The starting design is a nanobody (VHH) modelled against the delta subunit of Spiroplasma DNA-directed RNA polymerase. Residues are numbered sequentially along each chain, not by an antibody scheme.

Target sequence: MQNETLIEIAYSFLCKKEKSSFNEIWTHVKKQCNISKENEEKFAGELYTGMILNANFFLKNDKFWYKRSEVSLEEIKEQLTRVEIPSNKEDE

Starting design: QVQLQESGGGLVQAGGSLRLSCAASERTSSLYGMGWFRQGPGKEREFAAAINFILDSTYYADSVKGRFTISRDNDKNTVYLQMNSLKPDDTAVYYCAAVPLGRYFGTRDAKNMDYWGQGTQVTVSS

Computed backbone of the complex, before any changes:
Amino acid sequence: MQNETLIEIAYSFLCKKEKSSFNEIWTHVKKQCNISKENEEKFAGELYTGMILNANFFLKNDKFWYKRSEVSLEEIKEQLTRVEIPSNKEDE
Amino acid sequence: QVQLQESGGGLVQAGGSLRLSCAASERTSSLYGMGWFRQGPGKEREFAAAINFILDSTYYADSVKGRFTISRDNDKNTVYLQMNSLKPDDTAVYYCAAVPLGRYFGTRDAKNMDYWGQGTQVTVSS
């Protein structure tokens, strides 16, 4: 299963909604791609990782996914300042 | 680096029950899943049970299905294994293991686990 196919299906689903949980998105993707139970963990993990890395998706603190274009810069900054990851401290 | 600490092992008679606990040193929100593997005398380590935190799904080896139940407490970053109807063949060292987020391999293969506990002995007498 191609990762870009899963991402495209997930994004199309999310575009029909104001927000969606990962489980709602995954249930849709699994059905559309006819993913077997044996392969669920692999493809769900690929999808989740792909969504985290994709610029069109944004995961808010309420654990719902939103279209990035509909999330204000102030809200993004507020979420980043609440995270206790010391991104400025270290050698990454 | 996630540290895993098992507890709850011991000696129990056949037909009895035990509950194992595995506490993770970091939030389970950084993990894809956690599971239990076991190694009996003279045997290779084998899968017993796992929970996937993203799918909210559970998986069991055929040899324990219906007798063992895996569950979690997100507030305590802890996974539990309730073992009922224990048999002498369940005697093993039980290991807790975890897969971090960013990996998309399954939770049922020991080779996919990045973090391991020290193990806890479960002995089932006849």

The nanobody sits on a helical face of the target. Its Tyr32 (CDR1) hydrogen-bonds to the backbone of target Glu41 and Gly45. In CDR2, Asn52 hydrogen-bonds to Glu41 and Tyr59 rests against it, while Ile54 meets target Phe22 and Tyr48, and Leu55 meets Trp26, Glu41 and Ala44. In CDR3, Leu101 touches target Tyr48, Tyr104 covers Gly45 and Glu46, and Thr107 hydrogen-bonds to Glu41.

All structures and outcomes here come from computer predictions, not measurements. Each trial makes one or more swaps in the template, the best binder design so far, and is judged against it.

## Trial 1

Does Thr107Arg raise, lower or preserve predicted binding?

Result: It lowers it sharply. Thr107 holds target Glu41 through both backbone and side chain, and with arginine the complex has no reliable placement. An opposite charge looks attractive, but arginine is probably too long for a spot where a short hydroxyl side chain already reaches the acid.

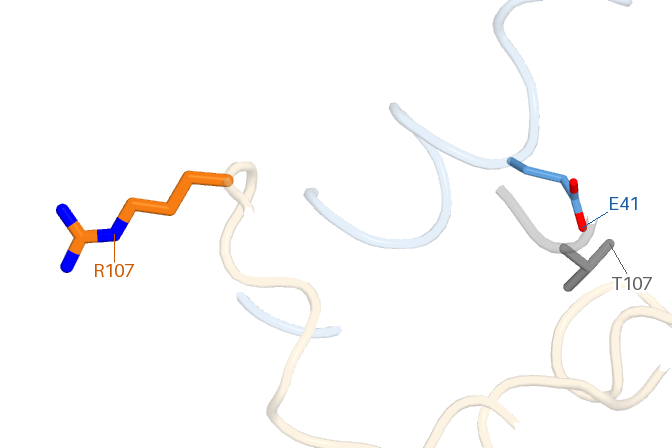
Thr107Arg near target Glu41, overlaid on the template's pose, with the old side chain gray, the new one orange and target residues blue. These views use one predicted model apiece and draw its polar contacts as dashes; the text follows the consensus of the predictions, so the two can differ.

## Trial 2

Does Ile54Tyr improve modelled binding?

Result: No, it makes it worse. Ile54 lies against the target's Phe22 and Tyr48 rings, whereas the tyrosine variant cannot be positioned with confidence. Another ring might seem a natural partner, but it may be too bulky here.

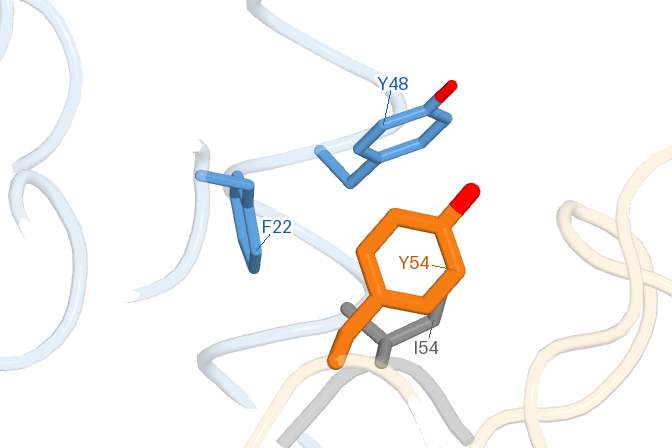
Ile54Tyr with target Phe22 and Tyr48.

## Trial 3

What happens to predicted affinity when Ile54Leu and Phe105Tyr are introduced together?

Result: It rises, and the pair enters the template. Leu54 keeps the contacts with target Phe22 and Tyr48, while CDR3 position 105 has no consistent contact with either ring. Elsewhere, binder Asn52 now packs against Glu41 and Tyr59 gains a hydrogen bond to Glu40. Leucine's different branching may seat CDR2 better, though neither swap is tested alone.

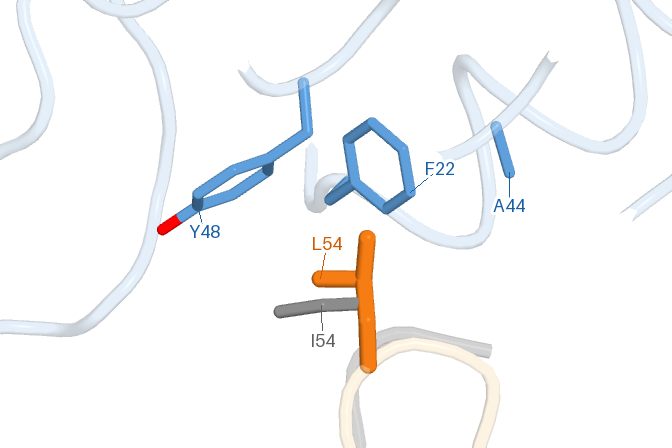
Ile54Leu with target Phe22, Ala44 and Tyr48.

## Trial 4

Is Asn52Trp expected to help or harm binding?

Result: It harms it badly. The small amide of Asn52 hydrogen-bonds to target Glu41 and fits against it. Tryptophan leaves the docking uncertain, probably because its large indole cannot offer the same bond in the same space.

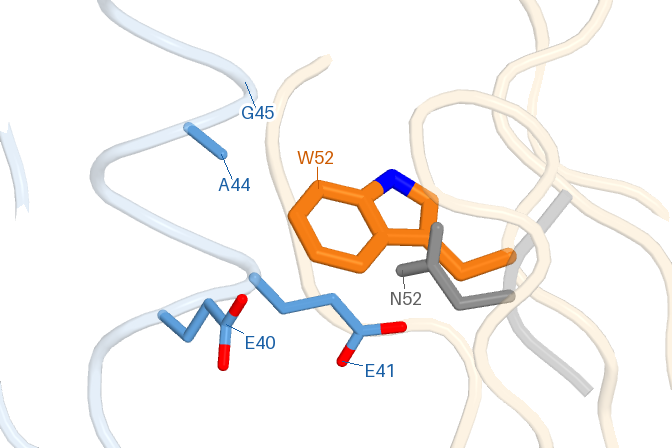
Asn52Trp with target Glu40, Glu41, Ala44 and Gly45.

## Trial 5

Is Leu31Phe positive, negative or null for computed affinity?

Result: Positive, most likely, and Phe31 is carried forward. Neither side chain at this CDR1 position stays in touch with the target, so the contacts do not explain the gain. An effect on loop shape is possible.

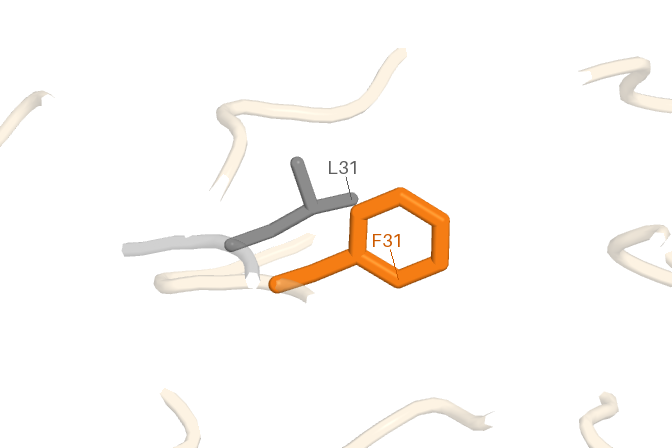
Leu31Phe, with no target residue near enough to draw.

## Trial 6

Do Leu54Asn, Ser57Val and Thr107Ala together raise, lower or preserve predicted binding?

Result: They lower it greatly, and no dependable binding mode remains. Asn54 puts a polar amide where leucine met target Phe22 and Tyr48, and Ala107 lacks the hydroxyl that bonded to Glu41. Ser57, in CDR2, only grazed Glu40. The first two changes are the likelier causes, but their effects cannot be separated.

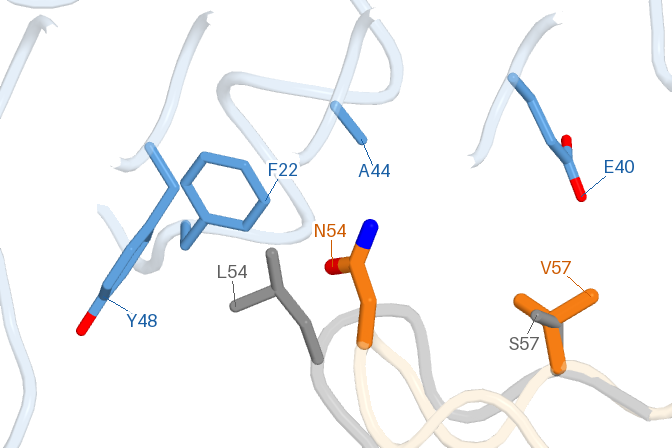
Leu54Asn and Ser57Val, overlaid on the template's pose, with target Phe22, Glu40, Ala44 and Tyr48.

## Trial 7

Does combining Tyr104Arg with Arg108Asn improve modelled binding?

Result: No, it makes it far worse, with no clear pose. In this template, Tyr104 lies across target Gly45, Tyr48 and Thr49. Arg108, also in CDR3, forms a salt bridge with Glu41 and a hydrogen bond to the Glu38 backbone. Short, neutral asparagine cannot replace that salt bridge, and an arginine at 104 evidently does not compensate. Either swap could contribute.

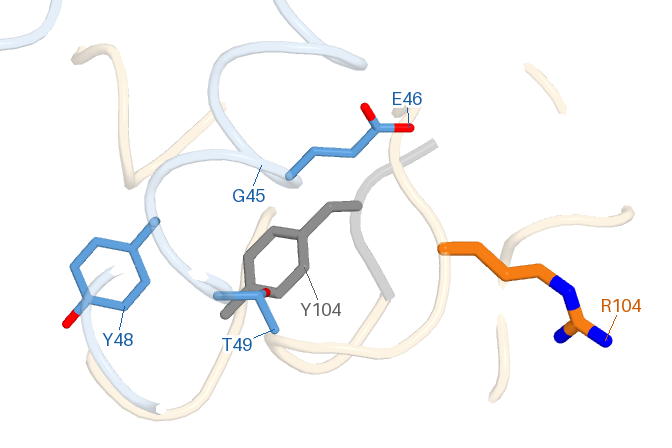
Tyr104Arg with target Gly45, Glu46, Tyr48 and Thr49.

## Trial 8

What happens to predicted affinity with Ser57Arg, Tyr59His and Tyr115Leu?

Result: It falls steeply. Arg57 gains a salt bridge with target Glu40 but brings its positive charge close to target Lys30. His59 hydrogen-bonds to Glu41, giving up tyrosine's packing against Lys37 and Glu40 and its bond to Glu40. Position 115, in CDR3, makes no lasting contact either way.

The binder shifts, and although its Leu101 gains contact with Tyr48, Asn52 and Thr107 lose their hydrogen bonds to Glu41. The new interactions seem a poor exchange for that network.

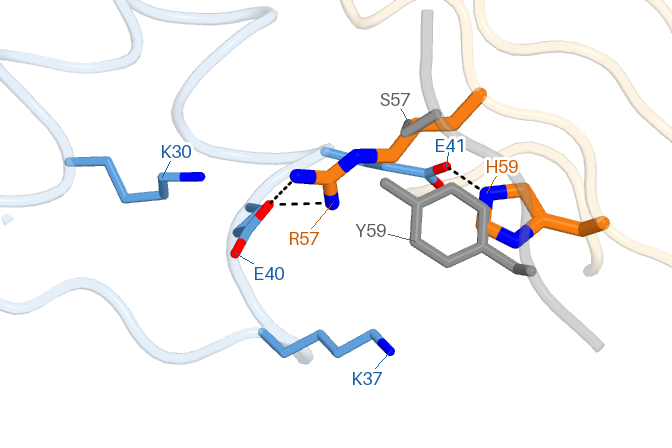
Tyr59His and Ser57Arg with target Lys30, Lys37, Glu40 and Glu41.

## Trial 9

Are Tyr32Ser, Leu54Val and Thr107His together expected to help or harm binding?

Result: They harm it severely, leaving the binder's position unresolved. Ser32 removes the ring over target Gly45, Val54 shortens the reach toward Phe22 and Tyr48, and His107 puts a ring where threonine bonded to Glu41. With several contact points disturbed at once, no single swap can be blamed.

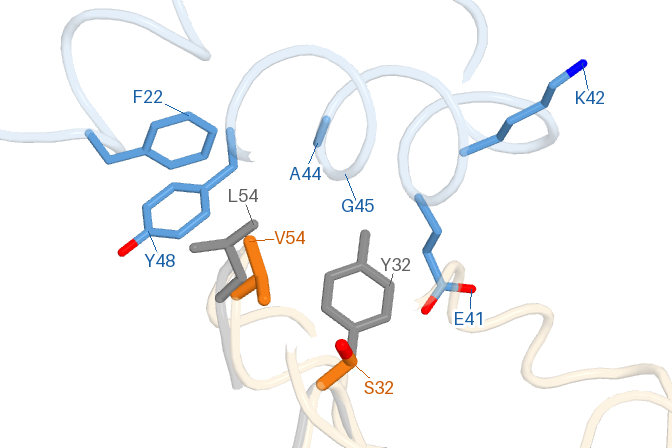
Leu54Val and Tyr32Ser, overlaid on the template's pose, with target Phe22, Glu41, Lys42, Ala44, Gly45 and Tyr48.

## Trial 10

Is Leu54Ala positive, negative or null for computed affinity?

Result: Strongly negative, most likely, and the pose becomes unreliable. Alanine's methyl group presumably cannot fill the space beside target Phe22 and Tyr48. Taken with the tyrosine result, this suggests that the site suits a medium-sized aliphatic side chain.

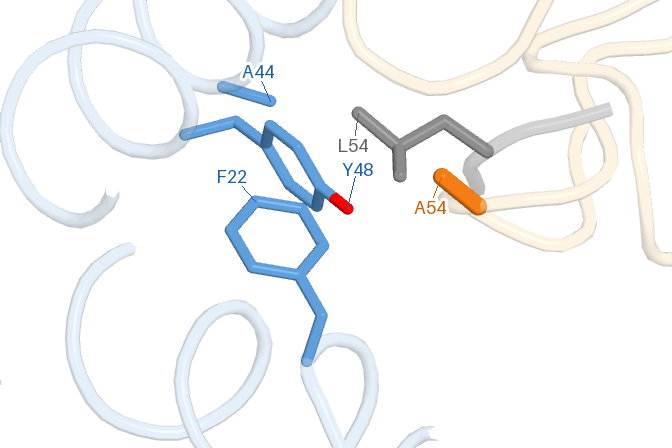
Leu54Ala with target Phe22, Ala44 and Tyr48.

## Trial 11

Does Asn52Gly raise, lower or preserve predicted binding?

Result: It lowers it markedly, and the complex is no longer modelled with confidence. Glycine removes the amide that bonds to target Glu41 and may also loosen CDR2. Since both a larger and a smaller residue fare badly, asparagine's combination of size and hydrogen bonding appears to matter.

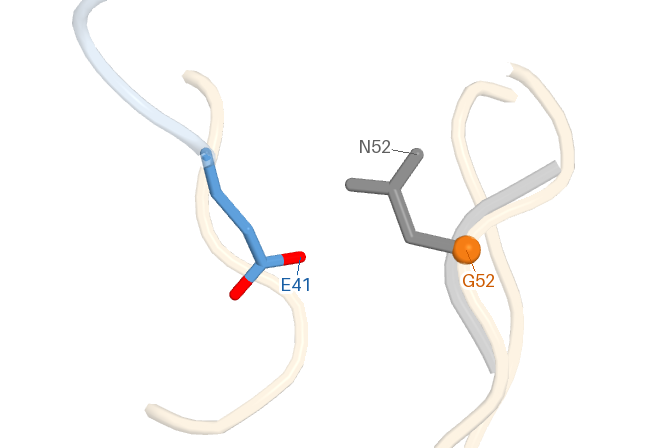
Asn52Gly near target Glu41, overlaid on the template's pose.

## Trial 12

Does Gly106Ser improve modelled binding?

Result: No, it is roughly neutral, so the template keeps glycine. Gly106, in CDR3, only brushes target Glu41, while serine hydrogen-bonds to it. That glutamate already has binder Asn52, Thr107 and Arg108 as partners, so another may add little.

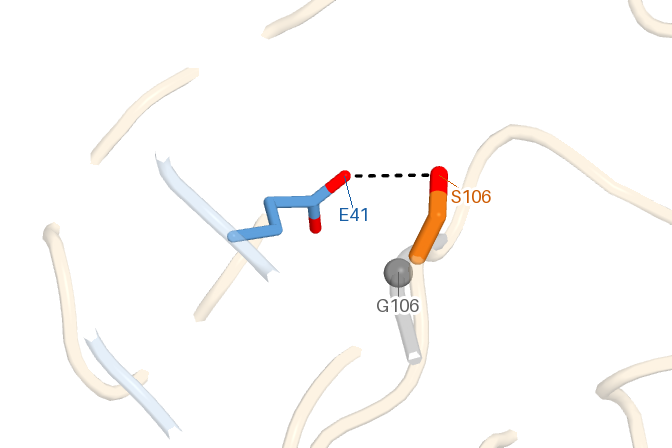
Gly106Ser with target Glu41.

## Trial 13

What happens to predicted affinity when Asp114Glu is introduced?

Result: It holds about steady, and the swap is not kept. This CDR3 position has no persistent target contact with either acid, so lengthening the side chain while keeping its charge plausibly changes little.

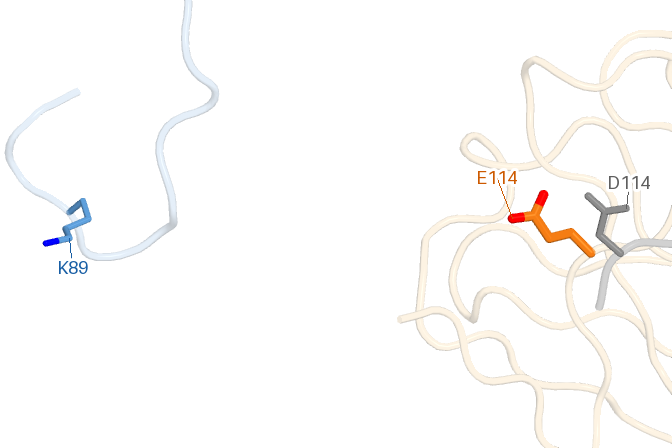
Asp114Glu with target Lys89.

## Trial 14

Is Tyr32Phe expected to help or harm binding?

Result: It helps, and Phe32 joins the template. Removing the hydroxyl sacrifices hydrogen bonds to the backbone of target Glu41 and Gly45, but the ring now packs against both residues. The binder moves: its Leu54 reaches Ala44, and Tyr105 settles against Lys42 and Gly45 as Tyr104 leaves Gly45.

Backbone groups in a helix usually have hydrogen-bond partners already, so the hydroxyl may have been worth less than the closer packing its removal allows.

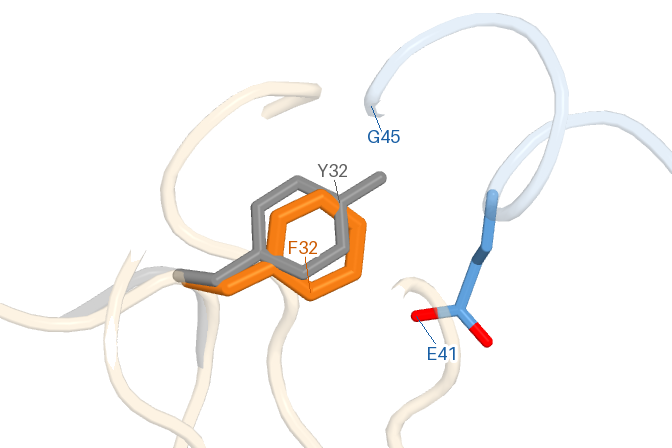
Tyr32Phe with target Glu41 and Gly45, the previous binder overlaid on the new pose.

## Trial 15

With Phe32 in place, is Gly106Ser positive, negative or null for computed affinity?

Result: Negative, most likely, so glycine stays. Serine again hydrogen-bonds to target Glu41, but this time the pose shifts. Binder Tyr105 loses its packing against Lys42, Gly45 and Glu46, while Tyr104 returns to Gly45 and Thr49 and Tyr59 gains contact with Glu40. The swap seems to undo part of the arrangement that came with Phe32, which could explain why a previously neutral change now has a cost.

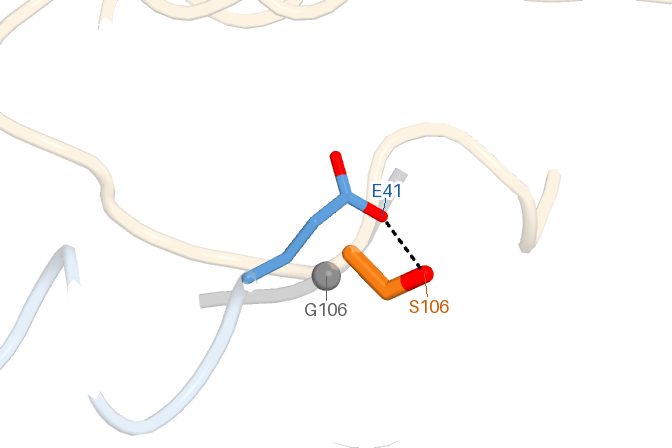
Gly106Ser in the Phe32 template, with target Glu41.

## Trial 16

Do Tyr104Gly, Gly106Ser and Asn112Asp together raise, lower or preserve predicted binding?

Result: They raise it, and all three are kept. Tyr104 has no stable target contact in this template, and its glycine replacement just skims target Gly45. Ser106 only brushes Glu41, as glycine did, and CDR3 position 112 makes no regular contact before or after. The backbone of binder Gly102 gains a hydrogen bond to Thr49, while Tyr105 loses its own bond to Thr49 and its packing against Lys42.

Dropping the ring at 104 may let CDR3 settle differently and accommodate serine, but the credit belongs to the combination.

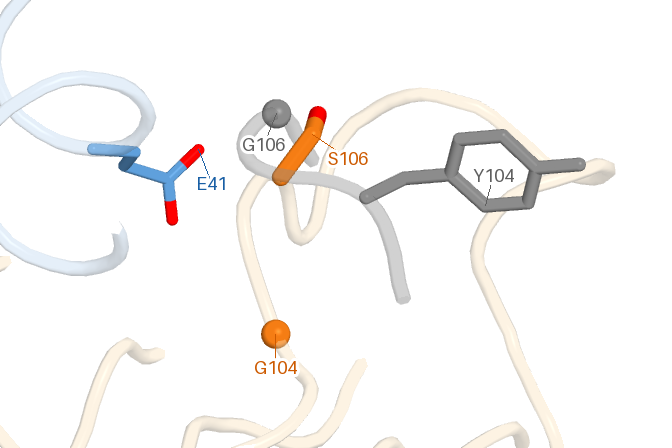
Gly106Ser and Tyr104Gly with target Glu41.

## What the target wants

The best design is the one from trial 16, with a confidently modelled interface and far better predicted binding than the start. It carries Leu31Phe, Tyr32Phe, Ile54Leu, Tyr104Gly, Phe105Tyr, Gly106Ser and Asn112Asp.

Final design: QVQLQESGGGLVQAGGSLRLSCAASERTSSFFGMGWFRQGPGKEREFAAAINFLLDSTYYADSVKGRFTISRDNDKNTVYLQMNSLKPDDTAVYYCAAVPLGRGYSTRDAKDMDYWGQGTQVTVSS

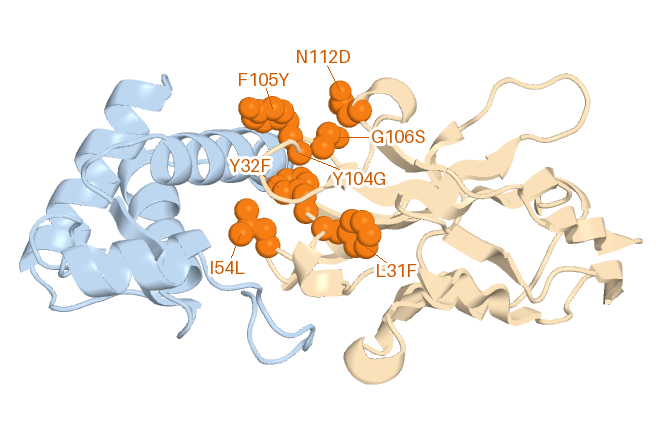
The whole final complex, with the target pale blue, the binder pale orange and side chains that differ from the start as orange spheres.

The predictions favor a binder that surrounds target Glu41 with well-fitted polar partners: a small amide at 52, a short hydroxyl side chain at 107 and arginine's positive charge at 108. Support is most direct for Asn52 and Thr107, since Arg108 is changed only alongside another residue.

Around that center, they favor close nonpolar packing. Binder Leu54 fits target Phe22, Ala44 and Tyr48, and Phe32 lies over Glu41 and Gly45. Tyr59 spans target Lys37, Glu40 and Glu41, while Tyr105 covers Gly45 and Glu46 and bonds to Lys42 backbone to backbone. Leu55 against Trp26 and Leu101 against Tyr48 complete the packing, though neither is varied. Phe31 is preferred for reasons the contacts do not reveal.

The predictions argue against much larger or smaller residues at binder positions 52 and 54, arginine at 107, and any change that trades the Glu41 network for a new salt bridge elsewhere. An extra hydrogen bond is no guarantee of a gain, and the modelled value of a swap such as Gly106Ser depends on the residues around it.